# Mutating a nanobody against a GYD domain-containing protein from Rhodobacterales

Target, the GYD domain-containing protein: MKKHFMCTHTWASEEARVAFFEQSAGMTDRQLFDGMQTDRAELLANWMGKEDFFYCHWFAESDDAIFEALDQLGLNEIMVSMPNEMQRYVRHDNIKDEVLGNPYE

Starting nanobody, numbered sequentially rather than by an antibody scheme: QLQLQESGPGLVKPSETLSLTCTVSGGSISGTIANWGWIRQPPGKGLEWIGHIDFNERTKYNPSLENRVTISVDTSKNQFSLKLSSVTAADTAVYYCARLKIFSLKIDHRGQGTLVTVSS

Folding the sequences together gives this model.
Amino acid sequence: MKKHFMCTHTWASEEARVAFFEQSAGMTDRQLFDGMQTDRAELLANWMGKEDFFYCHWFAESDDAIFEALDQLGLNEIMVSMPNEMQRYVRHDNIKDEVLGNPYE
Amino acid sequence: QLQLQESGPGLVKPSETLSLTCTVSGGSISGTIANWGWIRQPPGKGLEWIGHIDFNERTKYNPSLENRVTISVDTSKNQFSLKLSSVTAADTAVYYCARLKIFSLKIDHRGQGTLVTVSS
């Protein structure tokens, strides 16, 4: 069963960051998201700023499933990833009139 | 299951153009986020990267060969090709086609290889 993960991704080095954007030149967001798709892991969102780290929302069976998906494109060679499972998942577009869930219970 | 198969003449005369085709089956070049590349191994020597073509048909070549090399793709035939002009005996090698991961450049699939001899 798939679970929600918030993943922090940190470039392994400045050289790795530069290589990523050079190698991905002309790649669309659809291509990147589709290229990361496996039976066990789905990339749902990517948020990237101007720092040496960025965030992705994964829906995946496990940490290992996320690393498998990243490995398909060779991404584990150029970044360090820290998946964190999240039990409470609320977005502006899926709000329900429910009492706040407590993941510690 | 993805398979790559090299085809082309096994004998090429000096100064002519070596031409090889890689036929991809069990998968599609179109829409795959990967590099499609050529590698060779001269007799008694290590592997030498020739070049590759990416998902947007952008090419990158080994600097020692770049003025003689053309790599292209024909998505309608699910094939990619190598042309190496002005060959000499030094270009005698086993030639392999390969799929490489886009961000690590590691080979994930490779053909069986085909020997090309440059001789009169």

All structures and binding changes described here are computed predictions, not measurements.

## Trial 1: R58K+K101P+S104T

In the starting binder, the first incumbent, Arg58 of CDR2 hydrogen-bonds to the backbone of target Gln23. In CDR3, Lys101 forms a salt bridge with target Asp71, and Ser104 rests against target Gly74 and Glu77. In silico, the variant's affinity declines relative to the incumbent. It cannot be placed reliably on the target. Proline may contribute, since it removes a charge and constrains the loop.

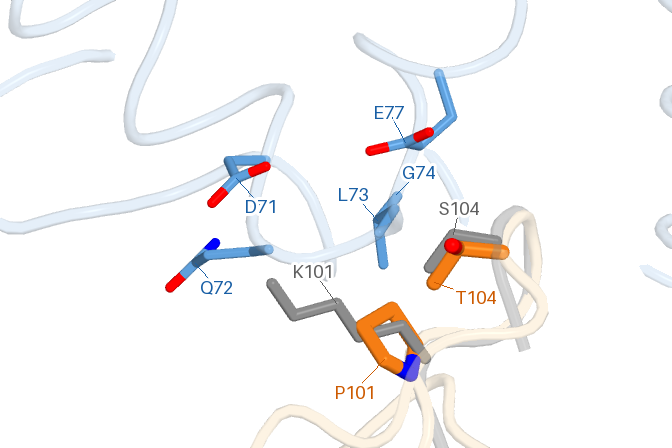
K101P+S104T near target Asp71, Gly74 and Glu77, with old side chains gray, new ones orange and target residues blue. The close-ups each come from a single predicted structure, whose polar contacts are dashed; a bond that most other predictions lack is treated as absent in the text.

## Trial 2: R58K+S104T+L105G

The same mutations of Arg58 and Ser104 now accompany replacement of binder Leu105, which only grazes target Gln23. The combination is predicted to hurt binding. Thr104 keeps serine's contacts, but Lys58 finds no stable partner, and binder Phe103 loses target Met27. Lysine, being shorter than arginine, may not reach the target backbone.

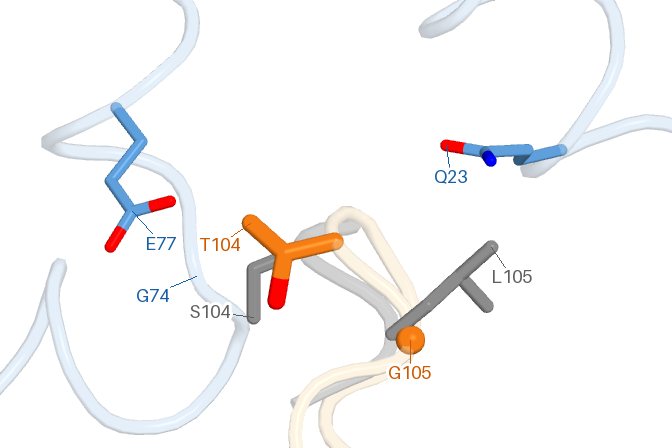
S104T+L105G beside target Gln23, Gly74 and Glu77.

## Trial 3: K101P+S104T+D108S

Binder Lys101 and Ser104, which face target Asp71 and Glu77 respectively, change along with Asp108, which has no lasting target contact. The modelled complex seems more loosely bound. Its geometry is uncertain, as in the first trial, and the shared loss of Lys101 is a plausible cause.

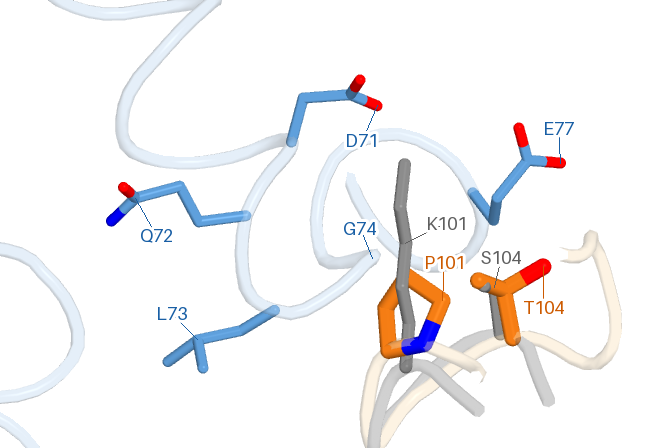
K101P+S104T with target Asp71 to Gly74 and Glu77.

## Trial 4: I33G+F103T+L105S

Binder Ile33, in CDR1, touches target Gln31 and Leu73. Phe103 sits in a target pocket that includes Phe20, Met27, Leu73, Leu75 and Ile78, while Leu105 is peripheral. The variant is expected to bind far less avidly than the incumbent. No dependable arrangement emerges, but replacing three hydrophobic side chains with small residues probably leaves the target's nonpolar surface uncovered.

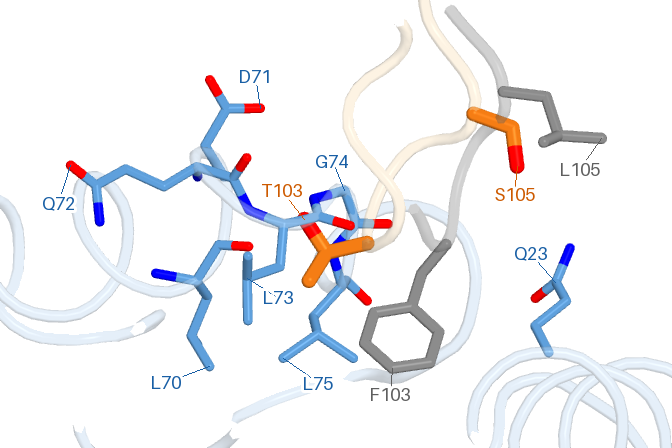
F103T+L105S overlaid on the incumbent's pose, near target Gln23, Leu73 and Leu75.

## Trial 5: I102W+S104K

Binder Ile102 leans on target Leu73, and Ser104 on target Gly74 and Glu77. If both are enlarged, binding is predicted to weaken greatly. The new contacts cannot be assigned. Lysine could in principle pair with target Glu77, but added bulk on both sides of binder Phe103 may keep the loop from seating.

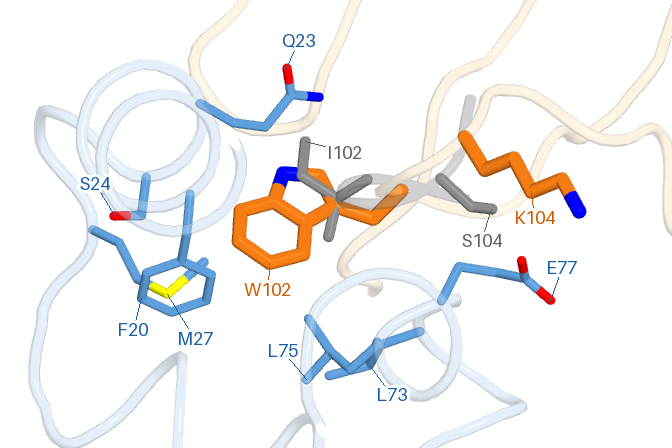
I102W+S104K among target Gln23, Met27, Leu73 and Glu77.

## Trial 6: F55M+K101H+S104Q

Binder Phe55, in CDR2, covers target Met27 and Gln31, while Lys101 and Ser104 both touch target Gly74. With these three replaced, the computed verdict is severe impairment. The binder's position is unresolved. Histidine is mostly uncharged at neutral pH and would likely be a poor substitute in the salt bridge to target Asp71.

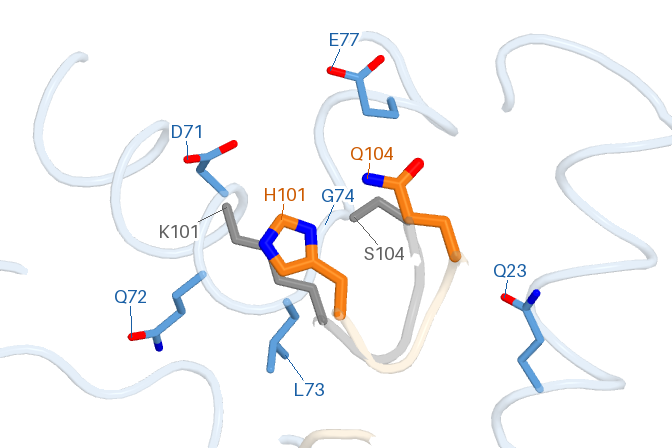
K101H+S104Q near target Asp71, Gly74 and Glu77.

## Trial 7: I33M+F55W+F103N

Binder Ile33 and Phe55, both touching target Gln31, change together with the pocket residue Phe103. Computed affinity falls far below the incumbent's, and the complex has no trustworthy geometry. A small polar amide seems ill suited to the hydrophobic pocket, although the other two mutations may share the blame.

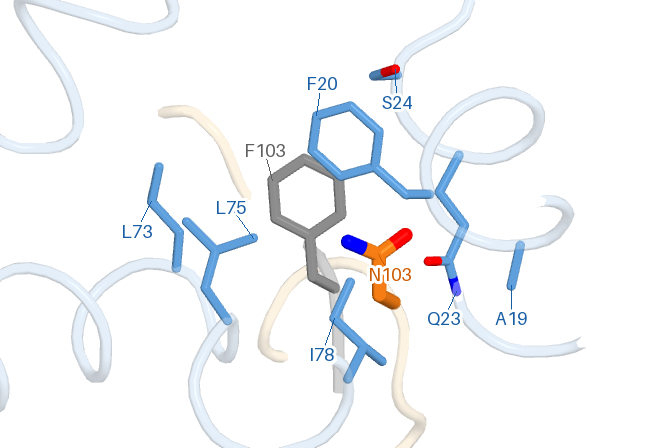
F103N overlaid on the incumbent's pose, among target Phe20, Leu73, Leu75 and Ile78.

## Trial 8: N56S+I102F+F103W

Binder Asn56 hydrogen-bonds to the backbone of target Gly26, Ile102 touches target Leu73, and Phe103 occupies the pocket. In the prediction, these mutations help binding, and the variant becomes the incumbent.

Trp103 keeps most of phenylalanine's contacts, reaches target Leu32, and adds hydrogen bonds to target Ser24 and the Phe20 backbone. Phe102 lies against target Gln23 and Met27, its backbone bonding to the former, whereas Ser56 holds nothing steadily. Tryptophan's larger ring, with its NH donor, plausibly suits a greasy pocket that also offers polar groups, though its contribution is not isolated.

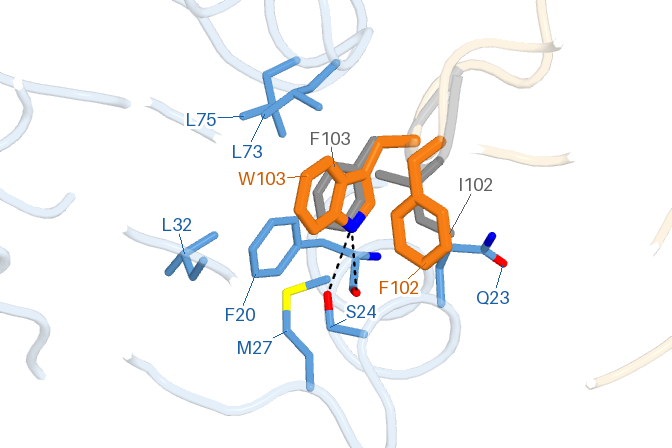
I102F+F103W among target Phe20, Gln23, Ser24, Met27 and Leu32.

## Trial 9: F102Y+L105F+K106Y

Binder Phe102 and Leu105 lie by target Gln23, and Lys106 forms a salt bridge with target Glu77. With the mutations, the predicted complex seems more loosely bound. Tyr102 gains hydrogen bonds and Phe105 settles against target Gln23, but Tyr106 meets Glu77 without a complementary charge. The lost salt bridge may outweigh the added contacts.

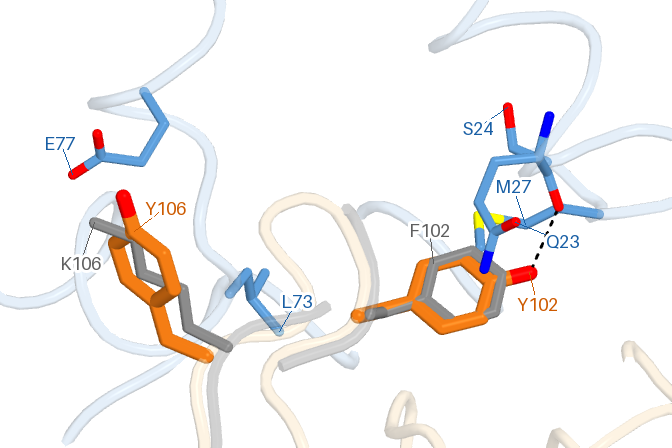
F102Y+K106Y beside target Gln23, Met27 and Glu77.

## Trial 10: N35R+R58N+L105Y

Binder Asn35 and Leu105 brush target Gln23, whose backbone accepts a hydrogen bond from Arg58. The variant is expected to bind about as well as the incumbent, which stays. Tyr105 now rests on target Gln23, Arg35 and Asn58 make only glancing contact, and the Phe102 backbone loses its bond to that glutamine. Gains and losses may cancel.

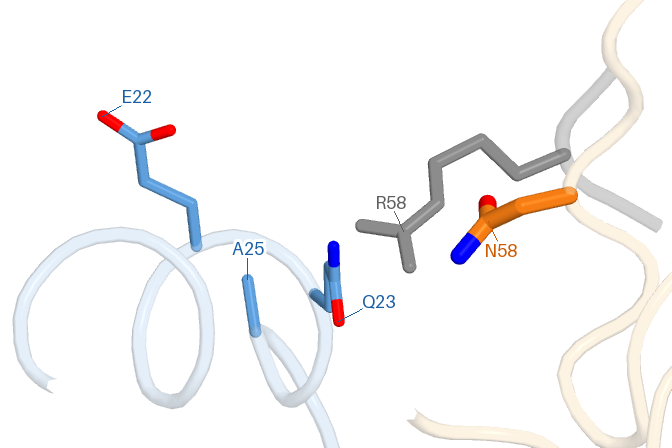
R58N near target Glu22, Gln23 and Ala25.

## Trial 11: I33T+F102I

In the incumbent, Ile33 contacts target Met27, Gly35 and Leu73, and Phe102 also covers Met27. If these mutations are introduced, predicted binding weakens sharply, with no reliable placement. Isoleucine served at 102 in the starting binder, so suspicion falls on the smaller, polar Thr33, though Ile102 may also fit poorly beside Trp103.

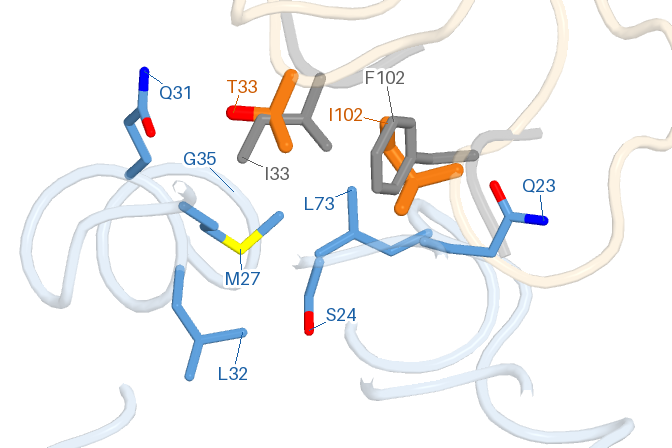
I33T+F102I among target Gln23, Met27, Gly35 and Leu73.

## Trial 12: I33L+S56N

Binder Ile33, on that same target patch, becomes its isomer, and the unengaged Ser56 reverts to asparagine. The computed verdict is improvement, and both mutations are carried forward. Leu33 keeps isoleucine's partners, Asn56 regains its bond to the target Gly26 backbone, and binder Asn35 now hydrogen-bonds to target Gln23. The polar bonds, leucine's different branching, or both could account for the gain.

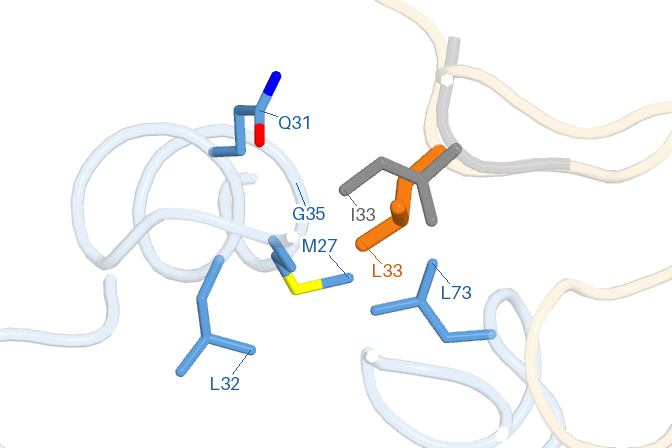
I33L against target Met27, Leu32, Gly35 and Leu73.

## Trial 13: R58L+K101G+L105S

Binder Arg58 bonds to the backbones of target Glu22 and Gln23, Lys101 pairs with target Asp71, and Leu105 skims Gln23. In silico, affinity declines relative to the incumbent. Leu58 disengages, Gly101 hardly reaches the target, and binder Asn35, Asn56 and Phe102 lose hydrogen bonds. New bonds from Ser104 and Ser105 to target Glu77 apparently cannot make up for these losses.

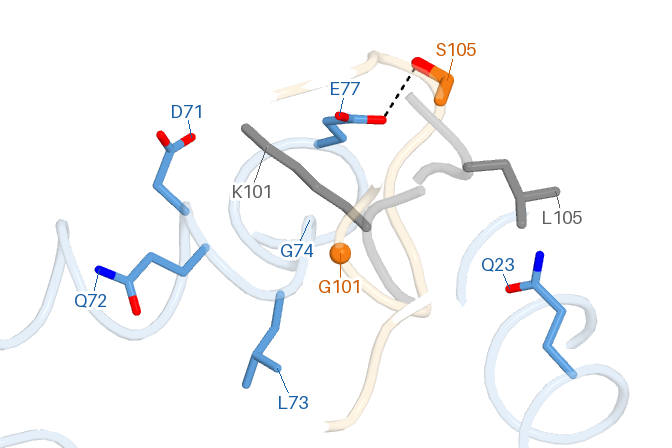
K101G+L105S near target Gln23, Asp71 and Glu77.

## Trial 14: R58Y+F102K+L105G

All three binder residues adjoin target Gln23: Arg58 bonds to its backbone, Phe102 covers it and Met27, and Leu105 touches it lightly. The combination is predicted to help binding, and this variant takes over as incumbent.

Tyr58 lies on target Ala25 and Gly26, while Lys102 hydrogen-bonds to the Gln23 backbone and Gly105 has no lasting contact. Binder Leu33 gains target Leu32, Asn56 switches to target Gln31, and Phe55 leaves Met27. One reading is a division of labour, in which lysine takes over arginine's backbone bond and a flat ring covers the target's small loop residues.

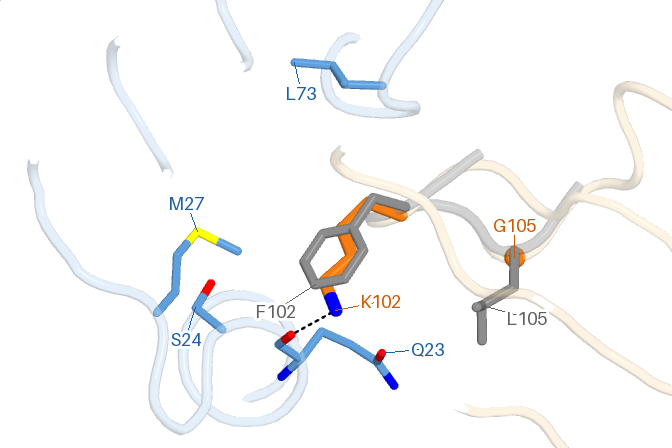
F102K+L105G beside target Gln23, Ser24, Met27 and Leu73.

## Trial 15: L33V+Y58K+K102F

Binder Leu33 spans target Met27, Leu32, Gly35 and Leu73, Tyr58 covers the target loop, and Lys102 holds the Gln23 backbone. With all three changed, the modelled complex seems much more loosely bound. Val33 retains only target Leu73, Lys58 merely skims the surface, and Trp103 loses its bond to target Phe20. Phe102 returns to target Gln23 and Met27, as in earlier incumbents, so reduced packing at 33 and 58 is the likelier cause.

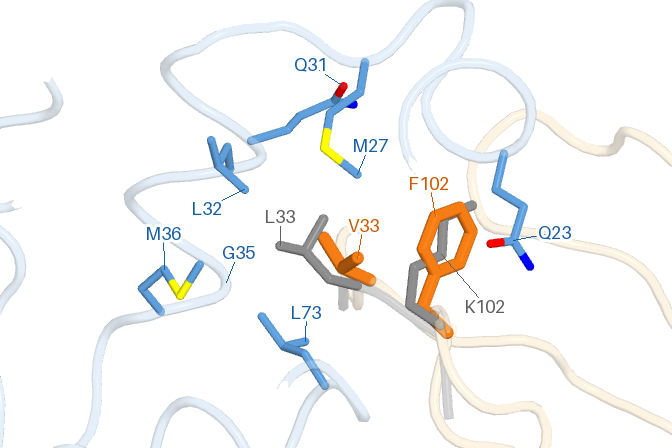
L33V+K102F among target Gln23, Met27, Leu32 and Leu73.

## Trial 16: N56L+Y58F+S104E

Binder Asn56 bonds to target Gln31, Tyr58 covers target Ala25 and Gly26, and Ser104 abuts target Gly74. The variant is predicted to bind far less avidly than the incumbent. Leu56 trades the hydrogen bond for contact with target Met27, and Phe58 keeps only Gly26. Glu104 approaches target Asp71 and Glu77, and repulsion may shift CDR3, consistent with Lys102 losing its backbone bond to target Leu73.

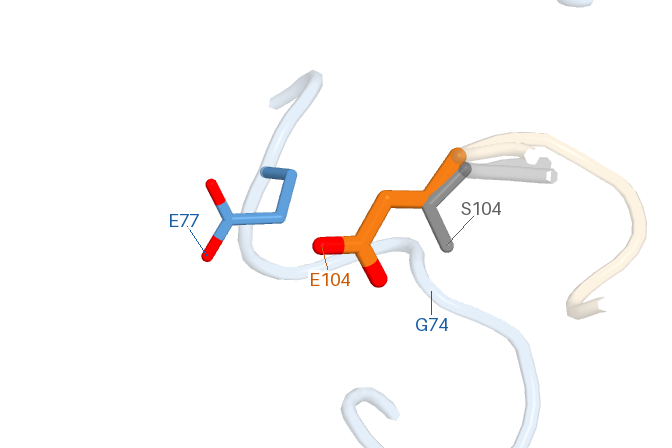
S104E next to target Gly74 and Glu77.

## Trial 17: Y58L+K60T

Binder Tyr58 lies on the target loop, while Lys60 only just reaches target Gln23. If both are replaced, binding is expected to weaken greatly. Neither new residue engages steadily. Binder Phe55 and Asn56 recover earlier contacts, but Leu33 loses target Leu73 and Trp103 its bond to target Phe20. Tyrosine may therefore help orient the whole binder, although the lost charge at 60 could also matter.

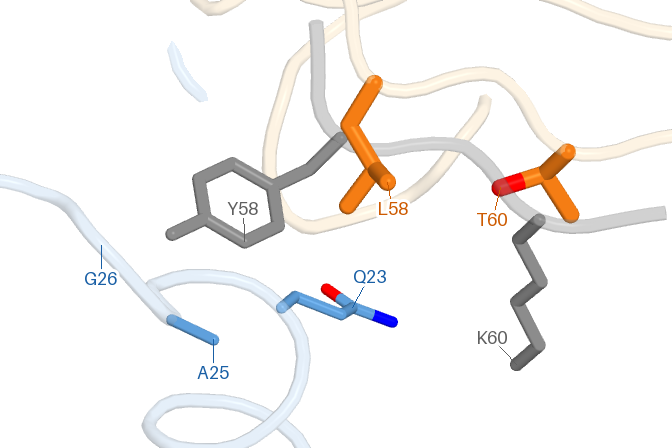
Y58L+K60T near target Gln23, Ala25 and Gly26.

## Trial 18: L33S+Y58F

Binder Leu33, on the patch around target Leu32, becomes serine, and Tyr58, over target Ala25 and Gly26, sheds its hydroxyl. The predicted verdict is severe impairment. The complex is too uncertain for contacts to be read, but the loss fits the other variants that shrink position 33.

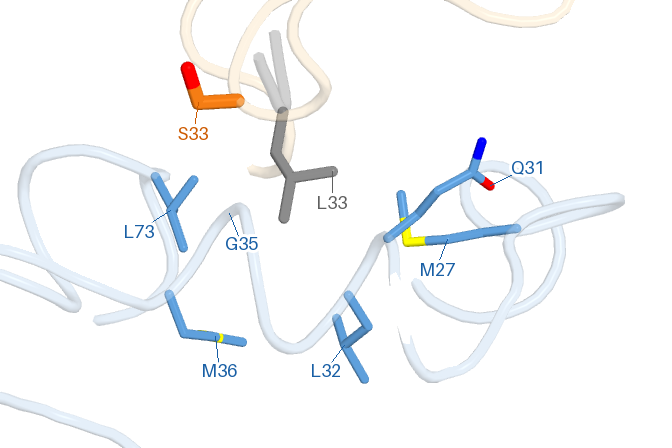
L33S among target Met27, Leu32, Gly35 and Leu73.

## The resulting design

The best design is that of trial 14, which carries I33L+R58Y+I102K+F103W+L105G relative to the start. It is predicted to bind far better than the starting nanobody, with moderate confidence in the modelled interface.

Final sequence: QLQLQESGPGLVKPSETLSLTCTVSGGSISGTLANWGWIRQPPGKGLEWIGHIDFNEYTKYNPSLENRVTISVDTSKNQFSLKLSSVTAADTAVYYCARLKKWSGKIDHRGQGTLVTVSS

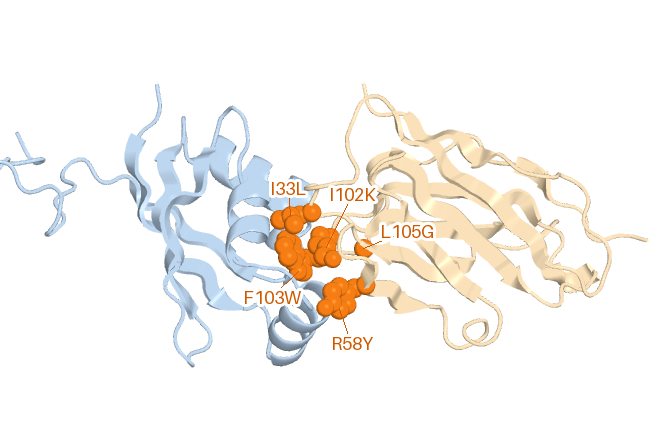
The whole final complex, with the target pale blue, the binder pale orange and side chains that differ from the start as orange spheres.

## What this target wants from a binder

Because every trial combines mutations, preferences at single positions are inferences. The predictions favor a hydrophobic core built on two binder residues. At 103 they favor a large aromatic, with tryptophan both filling the pocket around target Phe20, Leu32, Leu73 and Leu75 and hydrogen-bonding within it. At 33 they favor leucine, with isoleucine workable.

Around that core, they favor binder Lys101 and Lys106 opposite target Asp71 and Glu77, with a small serine at 104. In CDR2, Tyr58 covers target Ala25 and Gly26, while Phe55 and Asn56 engage target Gln31. Position 102 seems to depend on its surroundings, with lysine bonding to the target Gln23 backbone in the best design, and position 105 can do without a side chain.

The predictions disfavor variants with small or polar residues at 33 or 103, those lacking Lys101 or Lys106, those that give up Tyr58, and those with a larger residue at 104, where an acid also faces the target's own negative charges.